The target is a protein segment from Rhodobacterales bacteria, annotated as orotidine 5'-phosphate decarboxylase. Its binding site spans several strands, a helical stretch and nearby loops, mixing charged and hydrophobic side chains. The binder is a nanobody, numbered sequentially along its chain.

Target sequence: MSRIAVGDICYNPTNGAFEARVDIDREGRTYRYPCSIPGTLMMDDATIRRSLTQQAQKMAGREGGLMSIR

Starting nanobody: QVQLVESVGGLVQPGDSLRLSCAASGPGVSSYSFAWFRQVPGKEREFVSHILRYGLAFYADSVEGRFTISRDSAKRTVYLQMNTLAPEDTAAYYCAAISRLGSQETLERYADSWGQGTLVTVSS

This is the structural model for those sequences.
Amino acid sequence: MSRIAVGDICYNPTNGAFEARVDIDREGRTYRYPCSIPGTLMMDDATIRRSLTQQAQKMAGREGGLMSIR
Amino acid sequence: QVQLVESVGGLVQPGDSLRLSCAASGPGVSSYSFAWFRQVPGKEREFVSHILRYGLAFYADSVEGRFTISRDSAKRTVYLQMNTLAPEDTAAYYCAAISRLGSQETLERYADSWGQGTLVTVSS
Repeated sequence: MSRIAVGDICYNPTNGAFEARVDIDREGRTYRYPCSIPGTLMMDDATIRRSLTQQAQKMAGREGGLMSIR
Repeated sequence: QVQLVESVGGLVQPGDSLRLSCAASGPGVSSYSFAWFRQVPGKEREFVSHILRYGLAFYADSVEGRFTISRDSAKRTVYLQMNTLAPEDTAAYYCAAISRLGSQETLERYADSWGQGTLVTVSS
């Protein structure tokens, strides 16, 4: 299983978005993804973290063509 | 094609500051993210900083707190403000335009265009 770590989350009111670096450990390497998801300060932390994680996983999946070396 | 032209670098002393610029031209500049990389001869090119189209910025651990990336959409220019320079910062600096987001580790491969490179020398 890949390990995923969400970095410090900042809210950017100009863009209306939560921003964080999300790290995904896979195949012995750490990949760092710049993530930004739209939202408001009324969103709960679990939802924010899940959305950031899902965005990072989508980016990692697009890079998964590189993982097709198997 | 987006074309990138870096400013002239320089020779500076430890502790000095230097600001690099990268002028971007061509279609669709506003939709690109931009990054700075640097390379010491004989070593692999390394990531320095990345700025997204709306201004969110990221940094390599070795430069965080000392370097600042910014962009000016009206001037179509990306800047790298380098403070507290040390001899270890001596390198050729390259700006890159990136249309596809990915991990910090894959940005180099995703770069659509590169500047010509500019030398920054920090004397010892």

At the start, the nanobody's CDR2 loop rests against target residues Asn15, Glu19, Arg21 and Pro34, while CDR3 meets Tyr31, Arg32, Tyr33 and Glu63. Each variant is compared with the reference, meaning the best design so far. All structures and changes in binding here are computed, not measured.

Think of Leu52→Val as a predicted downgrade to binding. In CDR2, Leu52 lies against the target's Pro34, and with valine the model finds no convincing complex. The shorter side chain may not reach the proline ring.

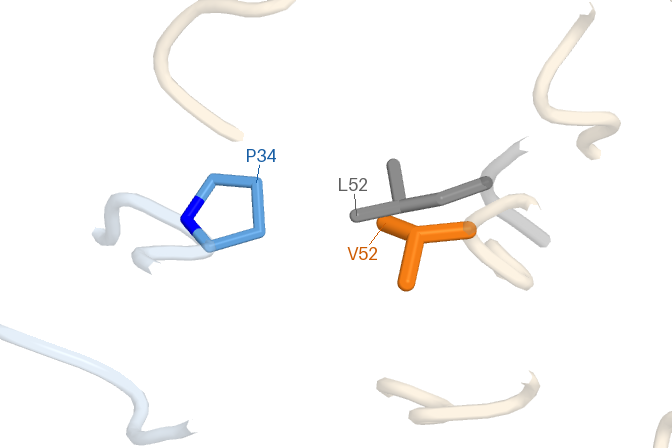
Leu52→Val beside Pro34, with the old side chain in gray, the new one in orange and the target in blue. Only one of the repeated predictions is pictured each time, with dashes for its possible hydrogen bonds; some don't hold up in repeat predictions, and the text doesn't count them.

For Leu56→Val, no real effect on affinity is expected. This CDR2 position keeps touching the target's Glu19 and adds Ser36, while the binder's Tyr110 loses contact with Glu63. The changes may offset each other, and the reference stays.

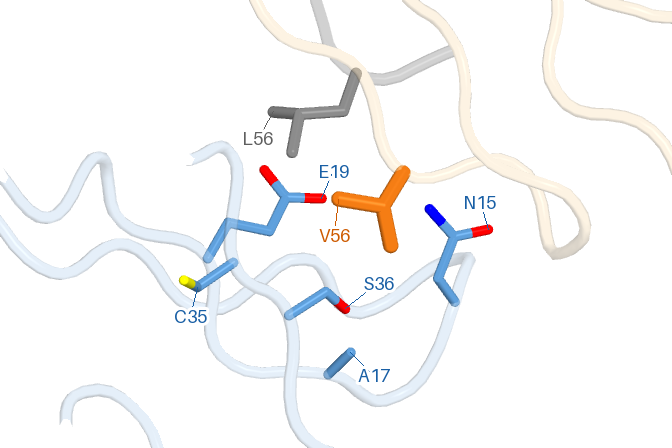
Leu56→Val with target residues Asn15, Glu19 and Ser36.

Here's the takeaway for Thr106→Val: predicted binding improves. Valine gives up threonine's hydrogen bond from CDR3 to the target's Glu63 but still leans on that residue. Elsewhere, the binder's Ser103 and Gln104 lose their hold on Tyr31 and Arg32, respectively, while His50 gains Pro34, Leu52 gains Glu19 and Tyr54 gains Asn12. The benefit may come from this resettling toward CDR2. This variant becomes the reference.

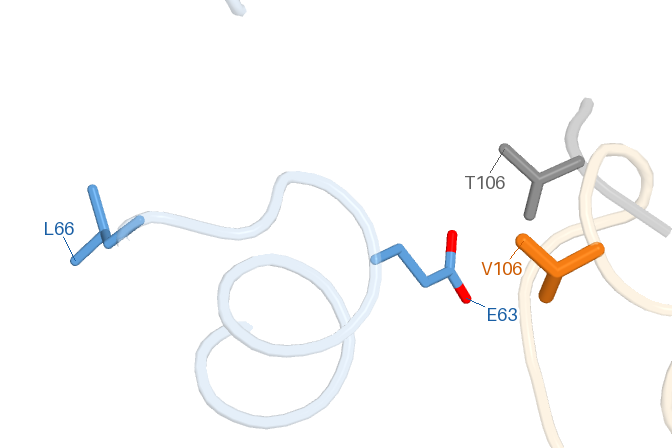
Thr106→Val with target residues Glu63 and Leu66.

Leu101→Phe is classed as strongly affinity-reducing in the prediction. CDR3's Leu101 nestles against the target's Pro34 and Met59, and its backbone hydrogen-bonds to Arg62. No reliable docking emerges with phenylalanine, whose rigid ring may be too bulky here.

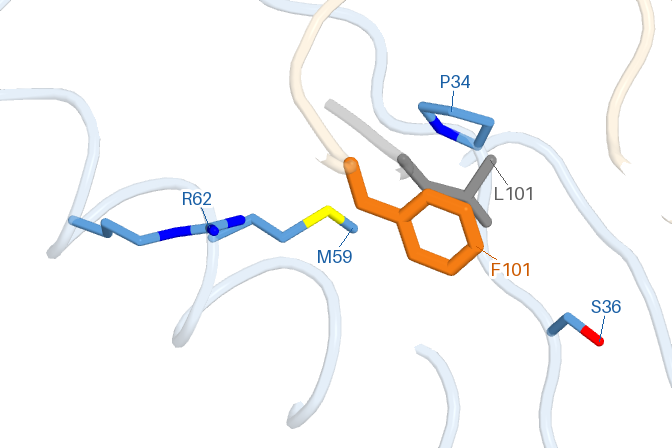
Leu101→Phe among target residues Pro34, Met59 and Arg62.

Consider Leu101→Ile/Ser103→Thr a large downgrade to modelled binding. Besides reshaping position 101, it adds a methyl group to a CDR3 serine that touches the target's Tyr33 and hydrogen-bonds to Glu63 through both backbone and side chain. The complex becomes uncertain, and either edit could be responsible.

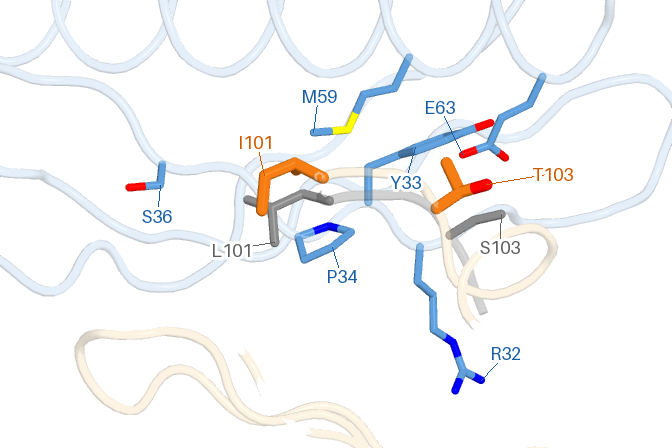
Leu101→Ile/Ser103→Thr laid onto the reference pose, near target residues Tyr33, Pro34, Met59 and Glu63.

The expected effect of Tyr54→Leu/Tyr110→Arg on affinity is severely detrimental. CDR2's Tyr54 lies across the target's Asn12, Asn15, Ala17 and Glu19, with hydrogen bonds to Asn15 and Glu19. CDR3's Tyr110 hydrogen-bonds to Arg62. Leucine has no polar group, and arginine could repel Arg62, but without a trustworthy structure the two costs can't be separated.

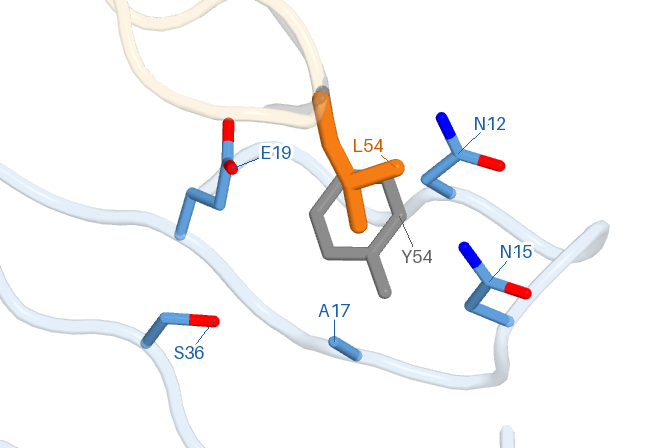
Tyr54→Leu laid onto the reference pose, near target residues Asn12, Asn15, Ala17 and Glu19.

With Tyr54→Lys, predicted binding deteriorates sharply. Lysine might seem a natural partner for the target's Glu19, yet the nanobody finds no dependable placement. A flexible, charged chain apparently cannot replace tyrosine's packing and hydrogen bonding on this patch.

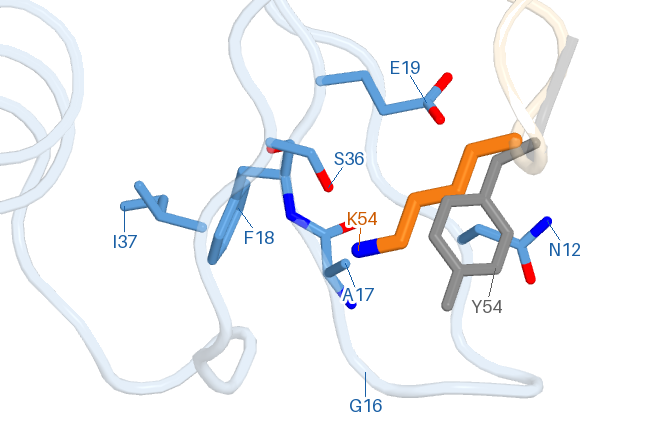
Tyr54→Lys laid onto the reference pose, near target residues Asn12, Ala17 and Glu19.

The model classes Tyr54→Leu/Arg100→Leu as heavily affinity-reducing. CDR3's Arg100 touches the target's Arg62, so leucine removes a close pairing of like charges. Any relief is hidden, as no clear complex forms. Tyr54→Leu is a suspect in both variants that carry it, though it is not tested alone.

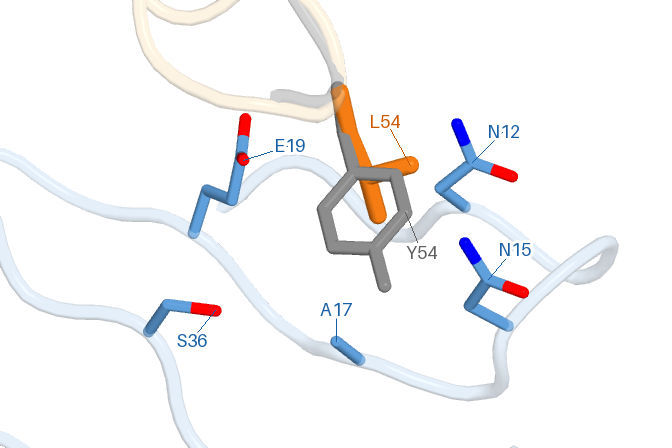
Tyr54→Leu laid onto the reference pose, with target residues Asn15, Glu19 and Ser36.

Think of Leu101→Phe/Ser103→Arg as a major predicted downgrade. Arginine could in principle pair with the target's Glu63, but it replaces the compact serine already bonded there, and the docking is unresolved. Phenylalanine has that result by itself, so we learn little about arginine.

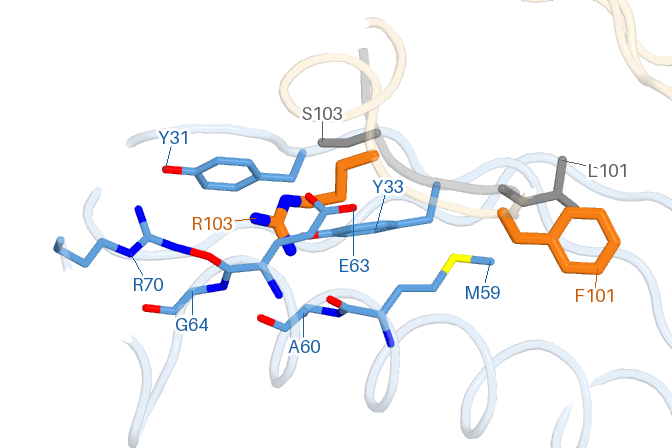
Leu101→Phe/Ser103→Arg laid onto the reference pose, near target residues Tyr33, Met59 and Glu63.

The computed effect of Gly102→Tyr on affinity is very detrimental. This CDR3 glycine only grazes the target's Pro34, Met59 and Glu63, and tyrosine leaves no credible arrangement. There may be no room for a ring, or the loop may need glycine's backbone freedom.

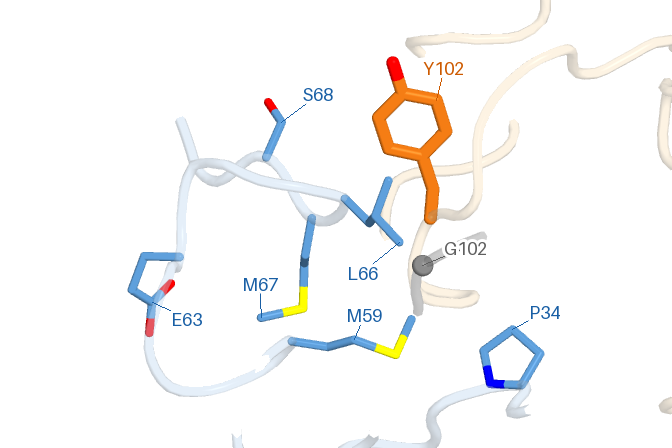
Gly102→Tyr among target residues Pro34, Met59 and Glu63.

The takeaway for Leu56→Gly is that predicted binding improves greatly. Leucine presses on the target's Glu19 and Ala20, whereas glycine just brushes Asn15 and Glu19, and the nanobody shifts. Its Tyr54 gains a backbone hydrogen bond to Asn15, Phe58 reaches Ala20, and framework Asp61 forms a salt bridge with Arg21. The contacts that His50, Leu52 and Tyr54 picked up earlier disappear. Since valine here changes little, removing the side chain entirely may be what lets CDR2 settle. This is the new reference.

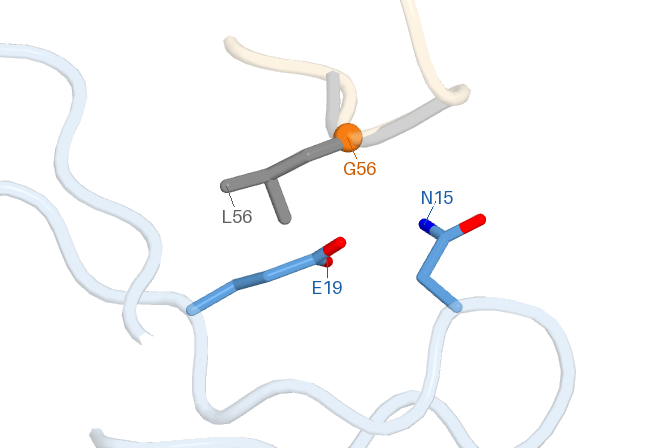
Leu56→Gly near target residues Asn15 and Glu19, with the old binder laid onto the new pose.

Phe58→Leu falls in the strongly affinity-reducing class, by prediction. CDR2's Phe58 spans the target's Ala20 and Pro34, and leucine yields no well-defined complex. Aromatic rings stack well on proline, and a smaller aliphatic group probably covers this surface less well.

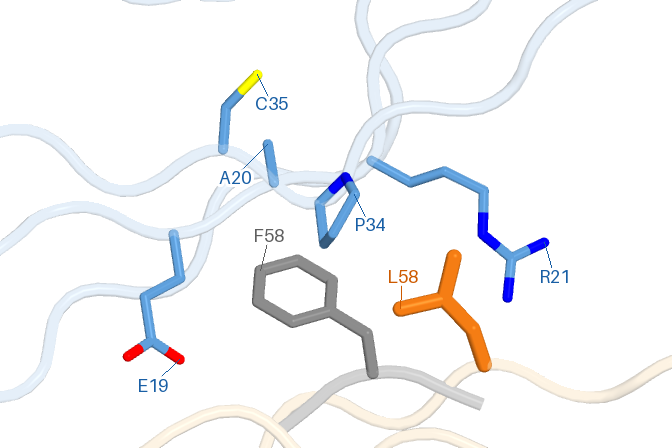
Phe58→Leu with target residues Ala20, Arg21 and Pro34.

Read Val106→Arg as a downgrade to expected binding. Arginine still touches the target's Glu63, but forms no salt bridge and sits close to the positive Arg26. The binder's Tyr110 trades Leu66 for a hydrogen bond to Glu63, Leu101 and Glu105 gain packing, and Arg100 moves away from Arg62. Repulsion from Arg26 plausibly outweighs the gains.

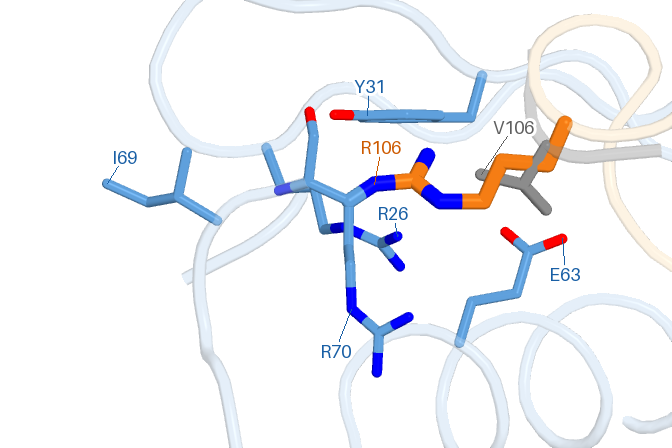
Val106→Arg with target residues Arg26 and Glu63.

For Leu52→Gly, the predicted effect on affinity is severely detrimental. Glycine removes the side chain that covers the target's Pro34, and the model cannot place the binder with confidence. Together with the valine result, this suggests that leucine's reach matters.

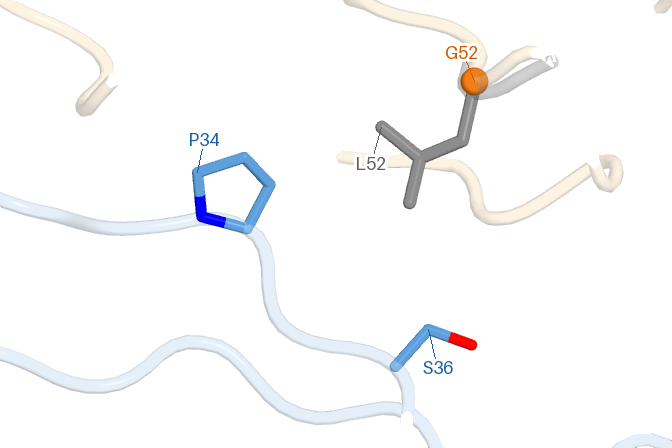
Leu52→Gly laid onto the reference pose, near target residues Pro34 and Ser36.

With Tyr54→His/Val106→His, modelled binding deteriorates steeply. In this reference, Tyr54 holds the target's Asn15 through its backbone, and Val106 rests on Glu63. The double histidine variant has no reliable bound structure, and those contacts don't reveal which edit is at fault.

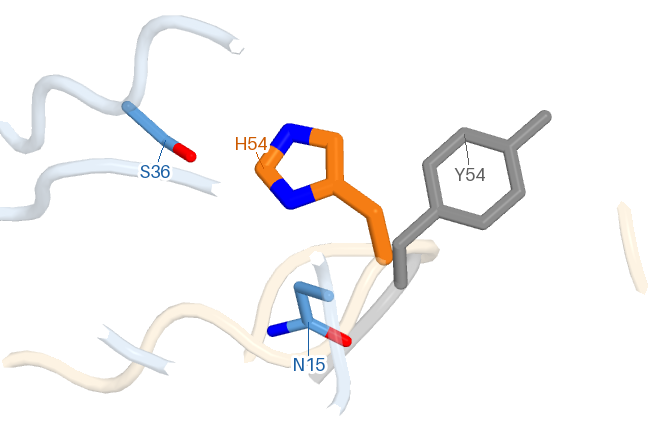
Tyr54→His laid onto the reference pose, near target residues Asn15 and Ser36.

The prediction classes Tyr54→Asn/Leu101→Thr as affinity-enhancing. Asparagine keeps the backbone bond to the target's Asn15, packs against it and adds side-chain hydrogen bonds to Asn15 and Ser36. Threonine sits against Pro34 and Met59, where leucine in the shifted pose only skims Met59 and Arg62. The binder's Arg109 also gains Leu66. Both compact side chains seem to suit their surroundings, so neither gets sole credit. Both join the reference.

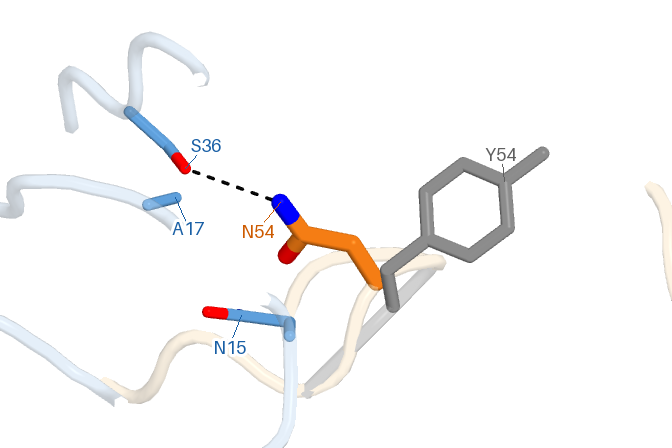
Tyr54→Asn with target residues Asn15, Ala17 and Ser36.

Think of Glu105→Tyr as a large downgrade in the model. CDR3's Glu105 lies along the target's Tyr31 and Arg32, forming a salt bridge with Arg32 and a hydrogen bond to its backbone. With tyrosine the complex is in doubt, probably because a neutral ring cannot do the carboxylate's job.

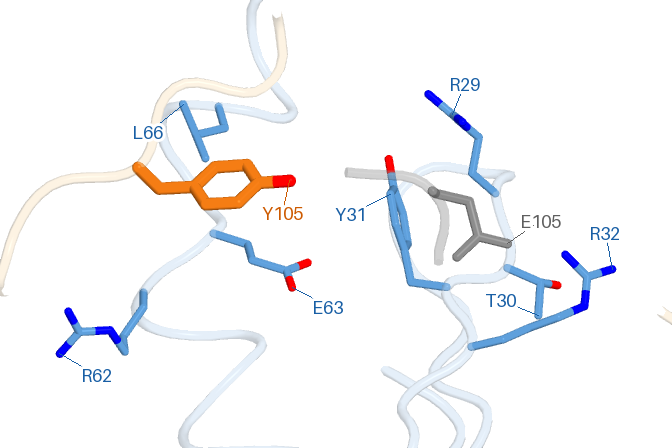
Glu105→Tyr laid onto the reference pose, near target residues Tyr31 and Arg32.

The expected effect of Ser103→Thr on affinity is strongly detrimental. Serine tucks against the target's Tyr31 and Tyr33 while hydrogen-bonding to Glu63. Threonine keeps the hydroxyl, yet gives no convincing fit. Even an extra methyl seems too much, consistent with the earlier paired edits that enlarge this residue.

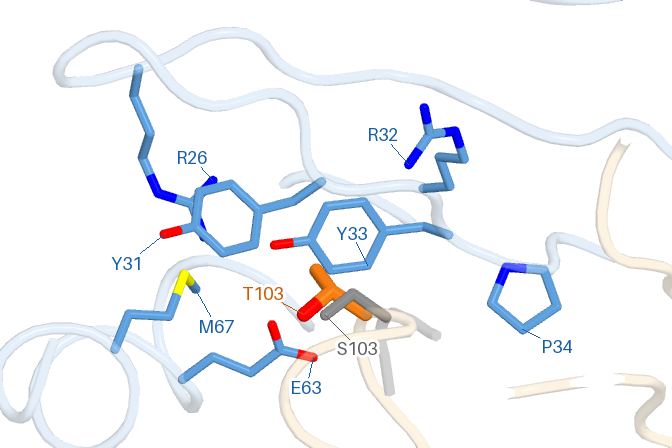
Ser103→Thr laid onto the reference pose, near target residues Tyr31, Tyr33 and Glu63.

The best design carries Tyr54→Asn/Leu56→Gly/Leu101→Thr/Thr106→Val. It is predicted to bind far better than the starting nanobody, with a confidently modelled interface.

Final nanobody: QVQLVESVGGLVQPGDSLRLSCAASGPGVSSYSFAWFRQVPGKEREFVSHILRNGGAFYADSVEGRFTISRDSAKRTVYLQMNTLAPEDTAAYYCAAISRTGSQEVLERYADSWGQGTLVTVSS

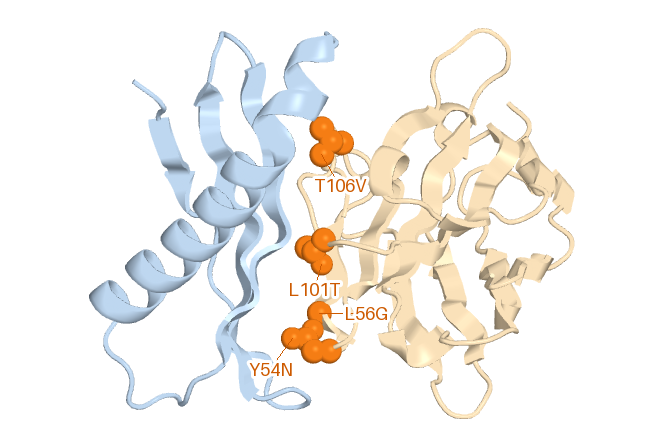
The final complex, with the target in pale blue, the binder in pale orange and side chains that differ from the start as orange spheres.

So what does this target want? The predictions favor hydrophobic cover for its Pro34, supplied by the binder's Leu52 and Phe58, along with precise polar partners: a small Ser103 for Glu63 and an acidic Glu105 for Arg32. In the final model, the binder's Gln104 also pairs backbones with Arg32, Asp61 bridges to Arg21, and Arg109 and Tyr110 rest on Leu66.

Around that core, the predictions favor compact residues: glycine at binder positions 56 and 102, valine at 106, and, as a pair, Asn54 facing the target's Asn15 and Ser36 with Thr101 against Pro34 and Met59. They argue against shrinking binder residues 52 or 58, adding bulk at 101 through 103, losing the acid at 105, or placing a positive charge at 54 or 106.